Researcher: The target is the H+-transporting two-sector ATPase E subunit: MNEIETKLENLYSVFEQRLREIREELKEKYDRLIEEEKKHIEKELKEYEETLMRKAELERKQMIDRKTSQITSELRKEKLLYKKKLISRVFSSLRERLLNLPIEEKKILYRKLYNDALRLIESEDFVIVCNPEDAEIVSEIAGDKRVETSSEVTGGILLKKDRTIVRSTVDTFLEERKSEIFTFITKKAGEI

The starting design is a 63-residue minibinder: SPNRVLSLEELGEHAANITSPDDIPDFFISLLLYVIFVPADIGEWPRVIDRVMAIADRVRRAR

In silico complex, binder last:
Amino acid sequence: MNEIETKLENLYSVFEQRLREIREELKEKYDRLIEEEKKHIEKELKEYEETLMRKAELERKQMIDRKTSQITSELRKEKLLYKKKLISRVFSSLRERLLNLPIEEKKILYRKLYNDALRLIESEDFVIVCNPEDAEIVSEIAGDKRVETSSEVTGGILLKKDRTIVRSTVDTFLEERKSEIFTFITKKAGEI
Amino acid sequence: SPNRVLSLEELGEHAANITSPDDIPDFFISLLLYVIFVPADIGEWPRVIDRVMAIADRVRRAR
């Protein structure tokens, strides 16, 4: 081997070592960049997962709250309708019985209705108005007062003086007691 | 007799026997007939109801 060939081999070896060093530096640089990118992607993925979980949790809560509100509203509506039907039935039944009382009991009722009306009218000069079917009973109660008939009066009496009308009917009698009836039905329905 | 005026004791027994909403109309009819035909103080509607319910409670306890 001559000196020129040995020097070329040594120079080539130095270049090869330099190339390996450069390659290692580039590899370390790329490994760092890849690791940084992996961490960035992992962070973005974690944030995305957390966002999806929060959205899913919120949607579930909103769905449950909506269903609960719907059921509660429907139950309240049903309770109100039931109470309304029960009250209407009680008043209807009571009205029918008062309108169909036997004549002796009807006389007692109509005398009470007349006395109630007398407290409200400020005159002794008035006309009593009743249904034609009640004319005999009302004439007996009225004494010397004038009695007129009208088919528009269903049950009870009216007292008329000029423009003043005092109503003392089965319907006004029941309306005056409506609060007590409501209170009892509400209490008793709650115990059943 | 459905149009007969009941006593307070009979009203209390009627109230004690209310087991469904369908019994309530007949009770109130009987109560109102009592108030009309046995006129204690008419402003005493709440008191008549209270007395009837007290009797009803006594009747139920005796069973």

Modeller: All structures and outcomes here come from comparing computed predictions, not from measurements.

Researcher: Binder Ile24 grazes target Leu86, Val90, Ile185 and Ile192, while binder Met53 rests on target Phe184. Is predicted binding increased, decreased or unchanged by Ile24→Gln/Met53→Gly?

Modeller: Decreased, so the starting design remains the template, the one mutations are built on. The variant cannot be placed reliably on the target. Both mutations remove hydrophobic surface, and glycine may also loosen the binder's third helix, but their effects cannot be separated.

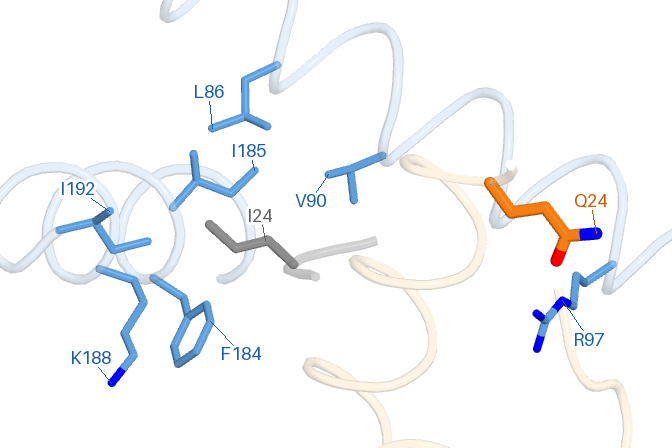
Ile24→Gln is overlaid on the earlier design's pose near target Leu86, Val90, Ile185 and Ile192, with the old side chain gray, the new one orange and target residues blue. These views use one predicted model apiece and draw its polar contacts as dashes; the text follows the consensus of the predictions, so the two can differ.

Researcher: Trp45, in the binder's third helix, lies against target Arg177 and Glu180. Would Trp45→Glu compromise the binder's hold?

Modeller: Yes, the predicted hold weakens, and the template keeps Trp45. No dependable pose emerges. Glutamate gives up a broad ring and would bring negative charge near target Glu180, either of which could be the cause.

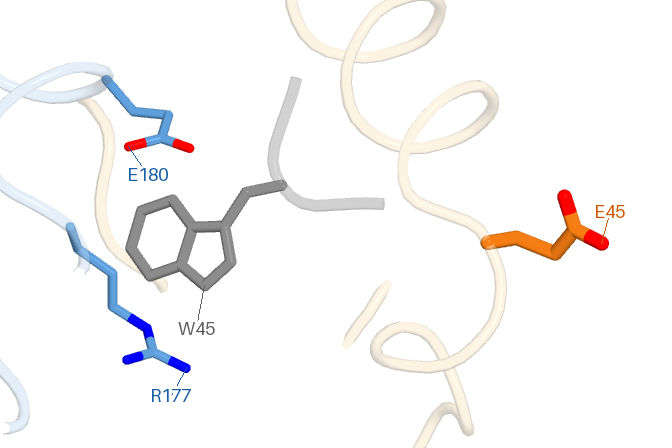
Trp45→Glu is overlaid on the earlier design's pose beside target Arg177 and Glu180.

Researcher: Phe37, in the binder's second helix, contacts target Glu105 and Ile108. Would Phe37→Ile be a gain or a loss?

Modeller: A large predicted gain, and this design becomes the template. Ile37 keeps those partners and adds target Leu101 and Leu109, suggesting that a compact, branched side chain fits this largely aliphatic patch better than a flat ring. Contacts shift elsewhere too: binder Asn3 meets target Asn100, and binder Pro25 reaches target Leu86 and Arg89.

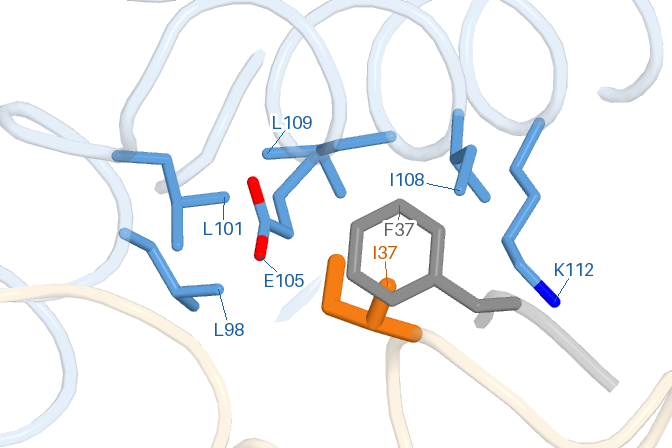
Phe37→Ile is shown among target Leu101, Glu105, Ile108 and Leu109.

Researcher: Binder Pro2, in a loop, skims target Arg97, and binder Leu32 nestles against target Leu94, Ile181, Phe184 and Ile185. Is Pro2→Ser/Leu32→Arg a stronger binder than the template, or a weaker one?

Modeller: A far weaker one in the prediction, so neither mutation is kept. Its position on the target is uncertain. Pushing a charged arginine into a hydrophobic patch is the likeliest problem, although the serine's effect is not isolated.

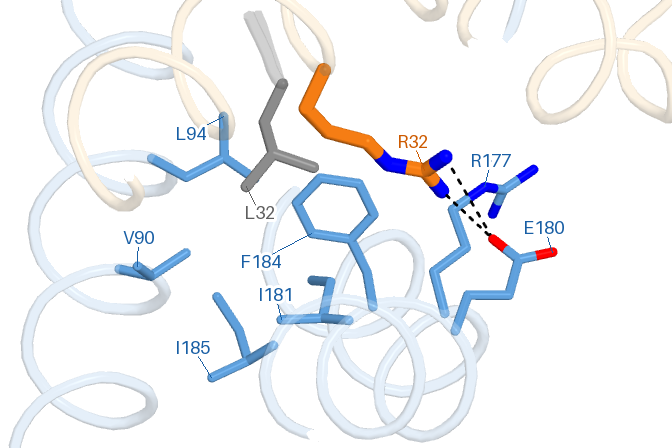
Leu32→Arg is shown with target Leu94, Ile181, Phe184 and Ile185.

Researcher: Ile29, in the binder's second helix, now touches target Val90 and Ser93. How would you classify the effect of Ile29→Thr?

Modeller: Predicted binding increases, and Thr29 joins the template. It sits against target Ser93 and Leu94, while binder Phe28 gains contact with target Val90 and binder Leu33 with target Leu101. A smaller, more polar side chain may suit the target's serine and let the surrounding helix settle.

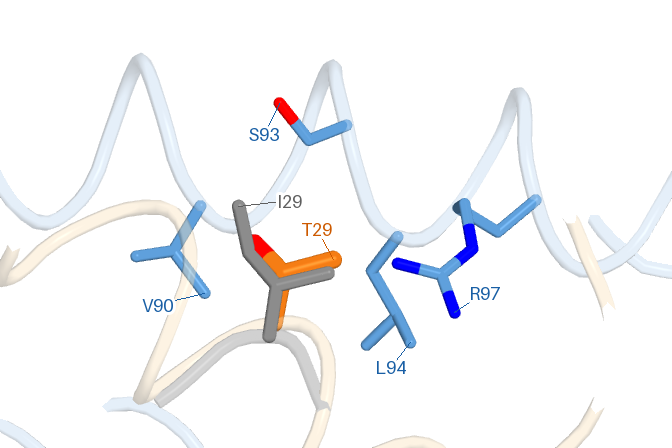
Ile29→Thr appears beside target Val90, Ser93, Leu94 and Arg97.

Researcher: With binder Thr29 on target Ser93 and Leu94, and binder Ile42 on target Glu180, would Thr29→Ser/Ile42→Ser loosen the hold?

Modeller: Unlikely; the modelled hold stays about the same, and the template stands. Ser29 retains threonine's partners and hydrogen-bonds to target Ser93 and Arg97, while Ser42 only brushes target Lys112. New polar contacts may offset lost packing.

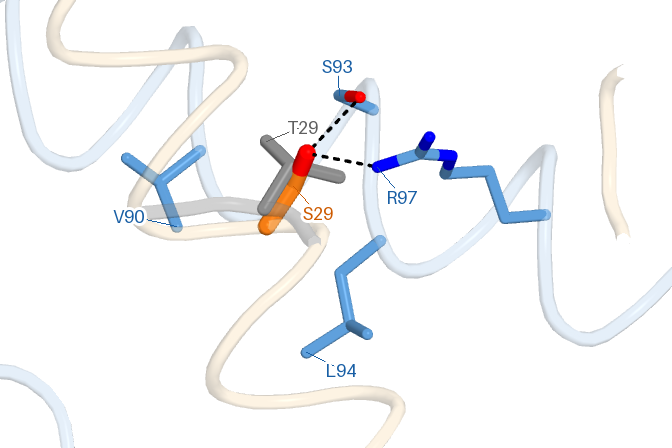
Thr29→Ser appears with target Ser93, Leu94 and Arg97.

Researcher: Binder Met53 now makes only glancing contact with target Glu191. Is Met53→His a gain or a loss?

Modeller: Neither, by prediction, so methionine stays. Histidine just reaches target Lys188 and Glu191, which suggests that this position is too peripheral for the exchange to matter.

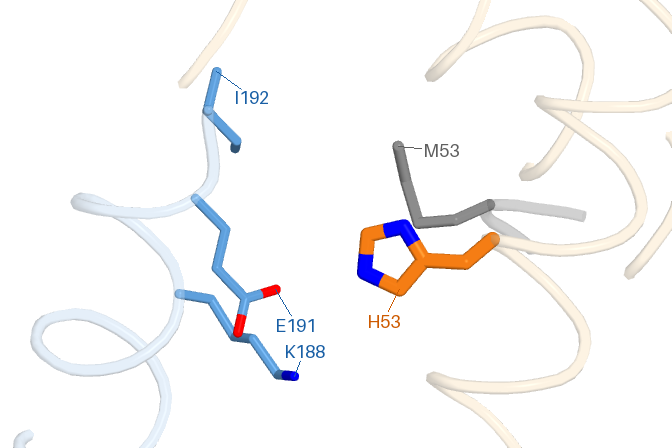
Met53→His is shown near target Lys188, Glu191 and Ile192.

Researcher: Binder Pro25 meets target Leu86 and Arg89, and binder Ile49 meets target Phe184 and Lys188. Does Pro25→Val/Ile49→Phe make a stronger binder or a weaker one?

Modeller: A stronger predicted binder, and both mutations enter the template. Val25 lies against target Arg89 and Val90, while Phe49 keeps isoleucine's partners and extends to target Glu191 and Ile192. Binder Asp22 also forms a salt bridge with target Arg89, and binder Thr29 a hydrogen bond with target Ser93. The ring's reach may help, as may the backbone amide hydrogen that valine has and proline lacks, but the credit belongs to the pair.

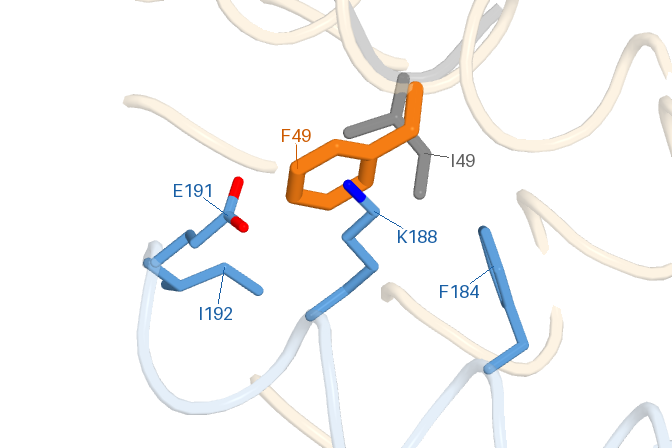
Ile49→Phe is shown against target Phe184, Lys188, Glu191 and Ile192.

Researcher: Ala54, in the binder's third helix, has no consistent target contact. Does Ala54→Glu increase binding, decrease it or leave it unchanged?

Modeller: Computed binding is essentially unchanged, and alanine stays. Glutamate finds no lasting partner either, probably because the position lies outside the interface.

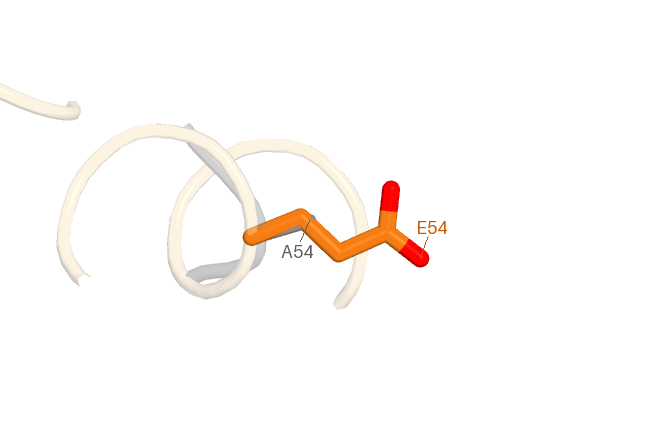
Ala54→Glu is shown with no target residue close enough to draw.

Researcher: Binder Phe49 spans target Phe184, Lys188, Glu191 and Ile192. Would Phe49→Asn compromise the hold?

Modeller: Yes, it is expected to, so the template keeps Phe49. Asparagine still touches target Phe184 and Lys188 but falls short of Glu191 and Ile192. The lost coverage plausibly costs this design more than it recovers from new hydrogen bonds between binder Asn3 and target Arg97.

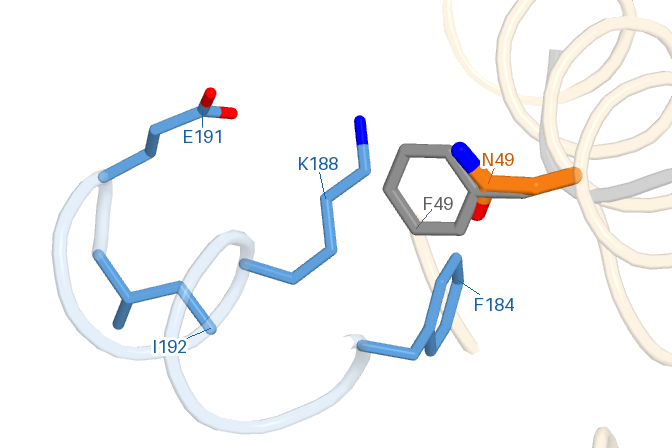
Phe49→Asn appears beside target Phe184, Lys188, Glu191 and Ile192.

Researcher: Ile18, in a binder loop, touches target Ile192. Leu33, in the binder's second helix, sits among target Leu94, Arg97, Leu98 and Leu101. Would Ile18→Phe/Leu33→Phe be a gain or a loss?

Modeller: A large predicted loss, and both are dropped. Each ring keeps its predecessor's partners, so the local contacts do not explain it. Elsewhere, binder Val5 leaves target Glu105, and binder Thr29 loses its hydrogen bond to target Ser93. Extra bulk may disturb the fit, but either mutation could be responsible.

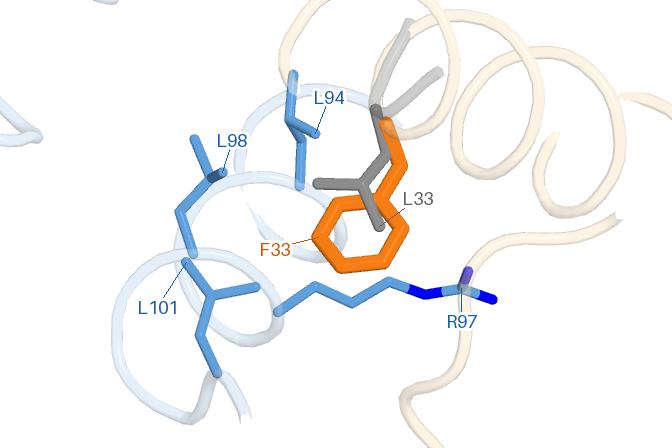
Leu33→Phe is shown among target Leu94, Arg97, Leu98 and Leu101.

Researcher: Binder Asp50 lies close to target Glu191, and both are negatively charged. Which better describes Asp50→Phe, stronger or weaker?

Modeller: Neither; it is predicted to bind equivalently, and Asp50 stays. Phenylalanine removes the like-charge pairing but makes no stable target contact. The repulsion may be mild, perhaps screened by water.

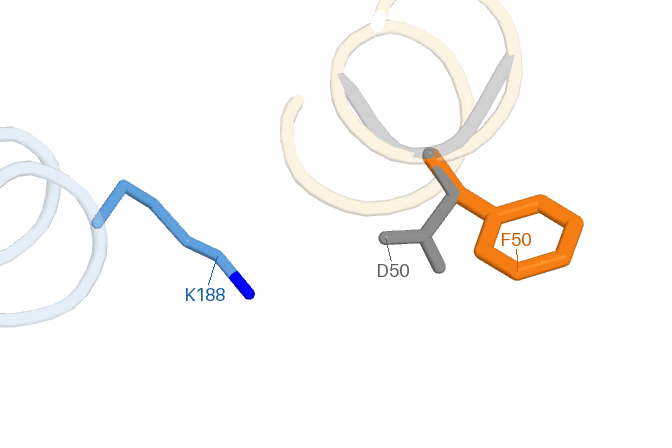
Asp50→Phe is shown near target Lys188.

Researcher: Binder Leu33 still contacts target Leu94, Arg97, Leu98 and Leu101, and binder Phe49 covers target Phe184, Lys188, Glu191 and Ile192. How would you classify Leu33→Ala/Phe49→Asn?

Modeller: Predicted binding is about unchanged, and the template is retained. Ala33 scarcely reaches target Leu94 and Arg97, while Asn49 rests against target Lys188 and hydrogen-bonds to it. Since Phe49→Asn alone is unfavorable, its cost seems to depend on context. Alanine might allow a compensating adjustment, but the contacts do not settle this.

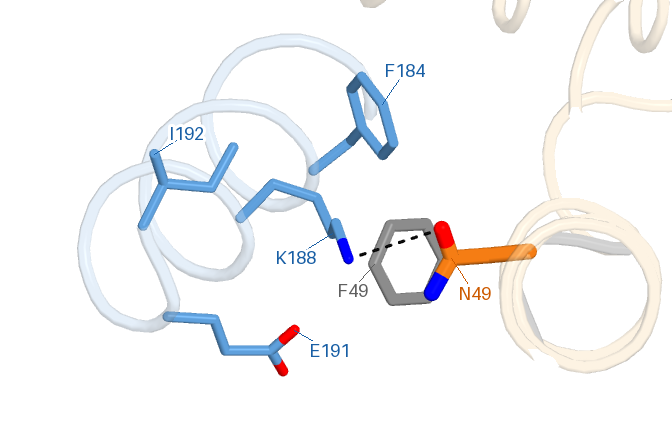
Phe49→Asn is shown with target Phe184, Lys188, Glu191 and Ile192.

Researcher: Ile36, in the binder's second helix, presses against target Leu94, Leu98 and Phe173. Is Ile36→Leu likely to weaken the hold?

Modeller: Unlikely; the predicted hold is much the same, so isoleucine remains. Leucine keeps target Leu94 and Phe173 but not Leu98. Its similar size and hydrophobicity probably make it an adequate substitute.

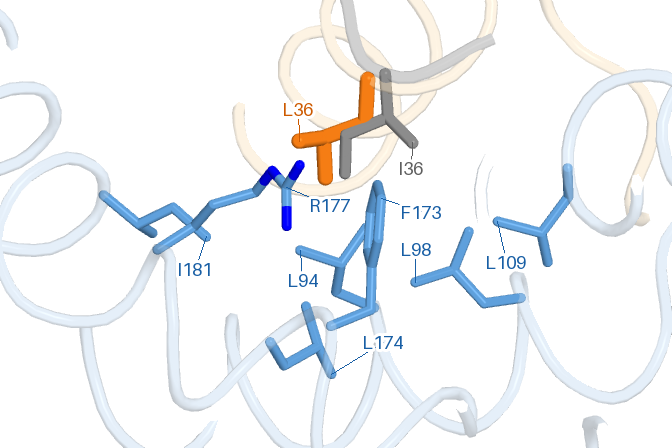
Ile36→Leu appears among target Leu94, Leu98, Leu109 and Phe173.

Researcher: Asn3, in the binder's opening loop, leans on target Asn100 and hydrogen-bonds to its backbone. Would Asn3→Tyr be a gain or a loss?

Modeller: Neither one in the prediction, and Asn3 stays. Tyrosine lies against target Arg97 and Asn100 without that bond, so added packing may balance the lost polar contact.

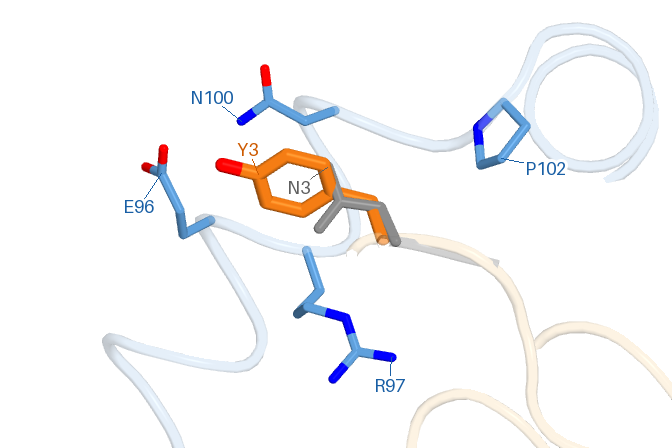
Asn3→Tyr is shown beside target Glu96, Arg97, Asn100 and Pro102.

Researcher: Binder Phe27 touches target Ile192, and binder Trp45 now rests on target Ile181 and Phe184. Is Phe27→Trp/Trp45→His stronger or weaker than the template?

Modeller: Neither; modelled binding is comparable, and the template stands. Trp27 still meets target Ile192, and His45 contacts target Glu180 and Phe184. Histidine may preserve some of the ring packing that glutamate cannot offer at position 45, though Trp27 could be masking a cost.

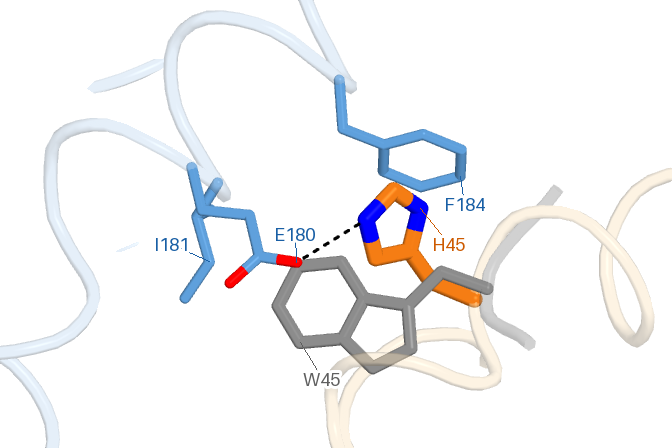
Trp45→His appears with target Glu180, Ile181 and Phe184.

Researcher: Ser30, in the binder's second helix, only brushes target Arg97. Is binding increased, decreased or unchanged with Ser30→Tyr?

Modeller: About unchanged, by prediction, so serine stays. Tyrosine lies along target Arg97 and hydrogen-bonds to it, while binder Thr29 loses contact with target Leu94. The new bond may add little because arginine is already well hydrated.

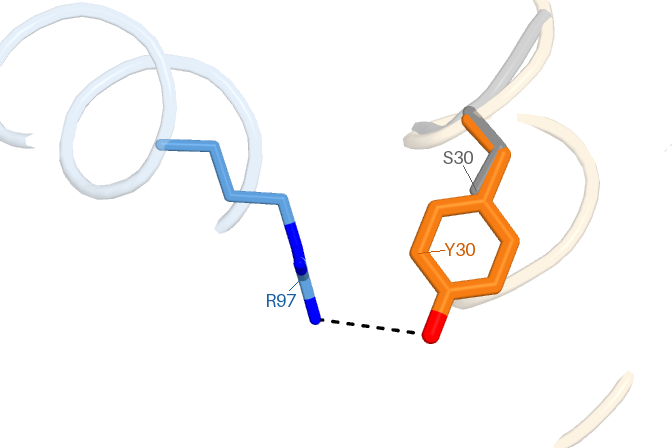
Ser30→Tyr is shown beside target Arg97.

Researcher: Which design ranks best overall?

Modeller: The one carrying Pro25→Val/Ile29→Thr/Phe37→Ile/Ile49→Phe, which has a confidently modelled interface and is predicted to bind far better than the start: SPNRVLSLEELGEHAANITSPDDIVDFFTSLLLYVIIVPADIGEWPRVFDRVMAIADRVRRAR

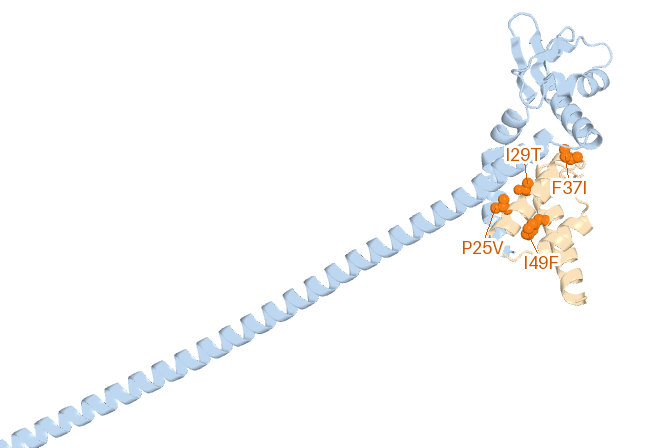
The final complex shows the target in pale blue and the binder in pale orange, with side chains that differ from the start as orange spheres.

Researcher: What does this target want from a binder?

Modeller: The predictions favor a mostly hydrophobic face, carried by the binder's second helix, with side chains sized to fit. The clearest preferences are isoleucine over phenylalanine at binder position 37, against target Leu101, Ile108 and Leu109, and small, polar threonine over isoleucine at 29, beside target Ser93. Binder Phe28, Leu32, Leu33 and Ile36 supply the central packing, with leucine also tolerated at 36. Binder Val25, favored together with Phe49, meets target Arg89, as does binder Asp22 through a salt bridge.

On the binder's third helix, the predictions favor rings at 45 and 49, over the target's surface from Ile181 to Ile192. They argue against glutamate at 45, and against asparagine at 49 while Leu33 is present. Paired mutations also suggest avoiding a charge at 32, added bulk at 18 and 33 together, and glutamine at 24 with glycine at 53. The single substitutions at binder positions 3, 30, 50, 53 and 54 bring no clear predicted benefit, even where they add a hydrogen bond or remove a like charge.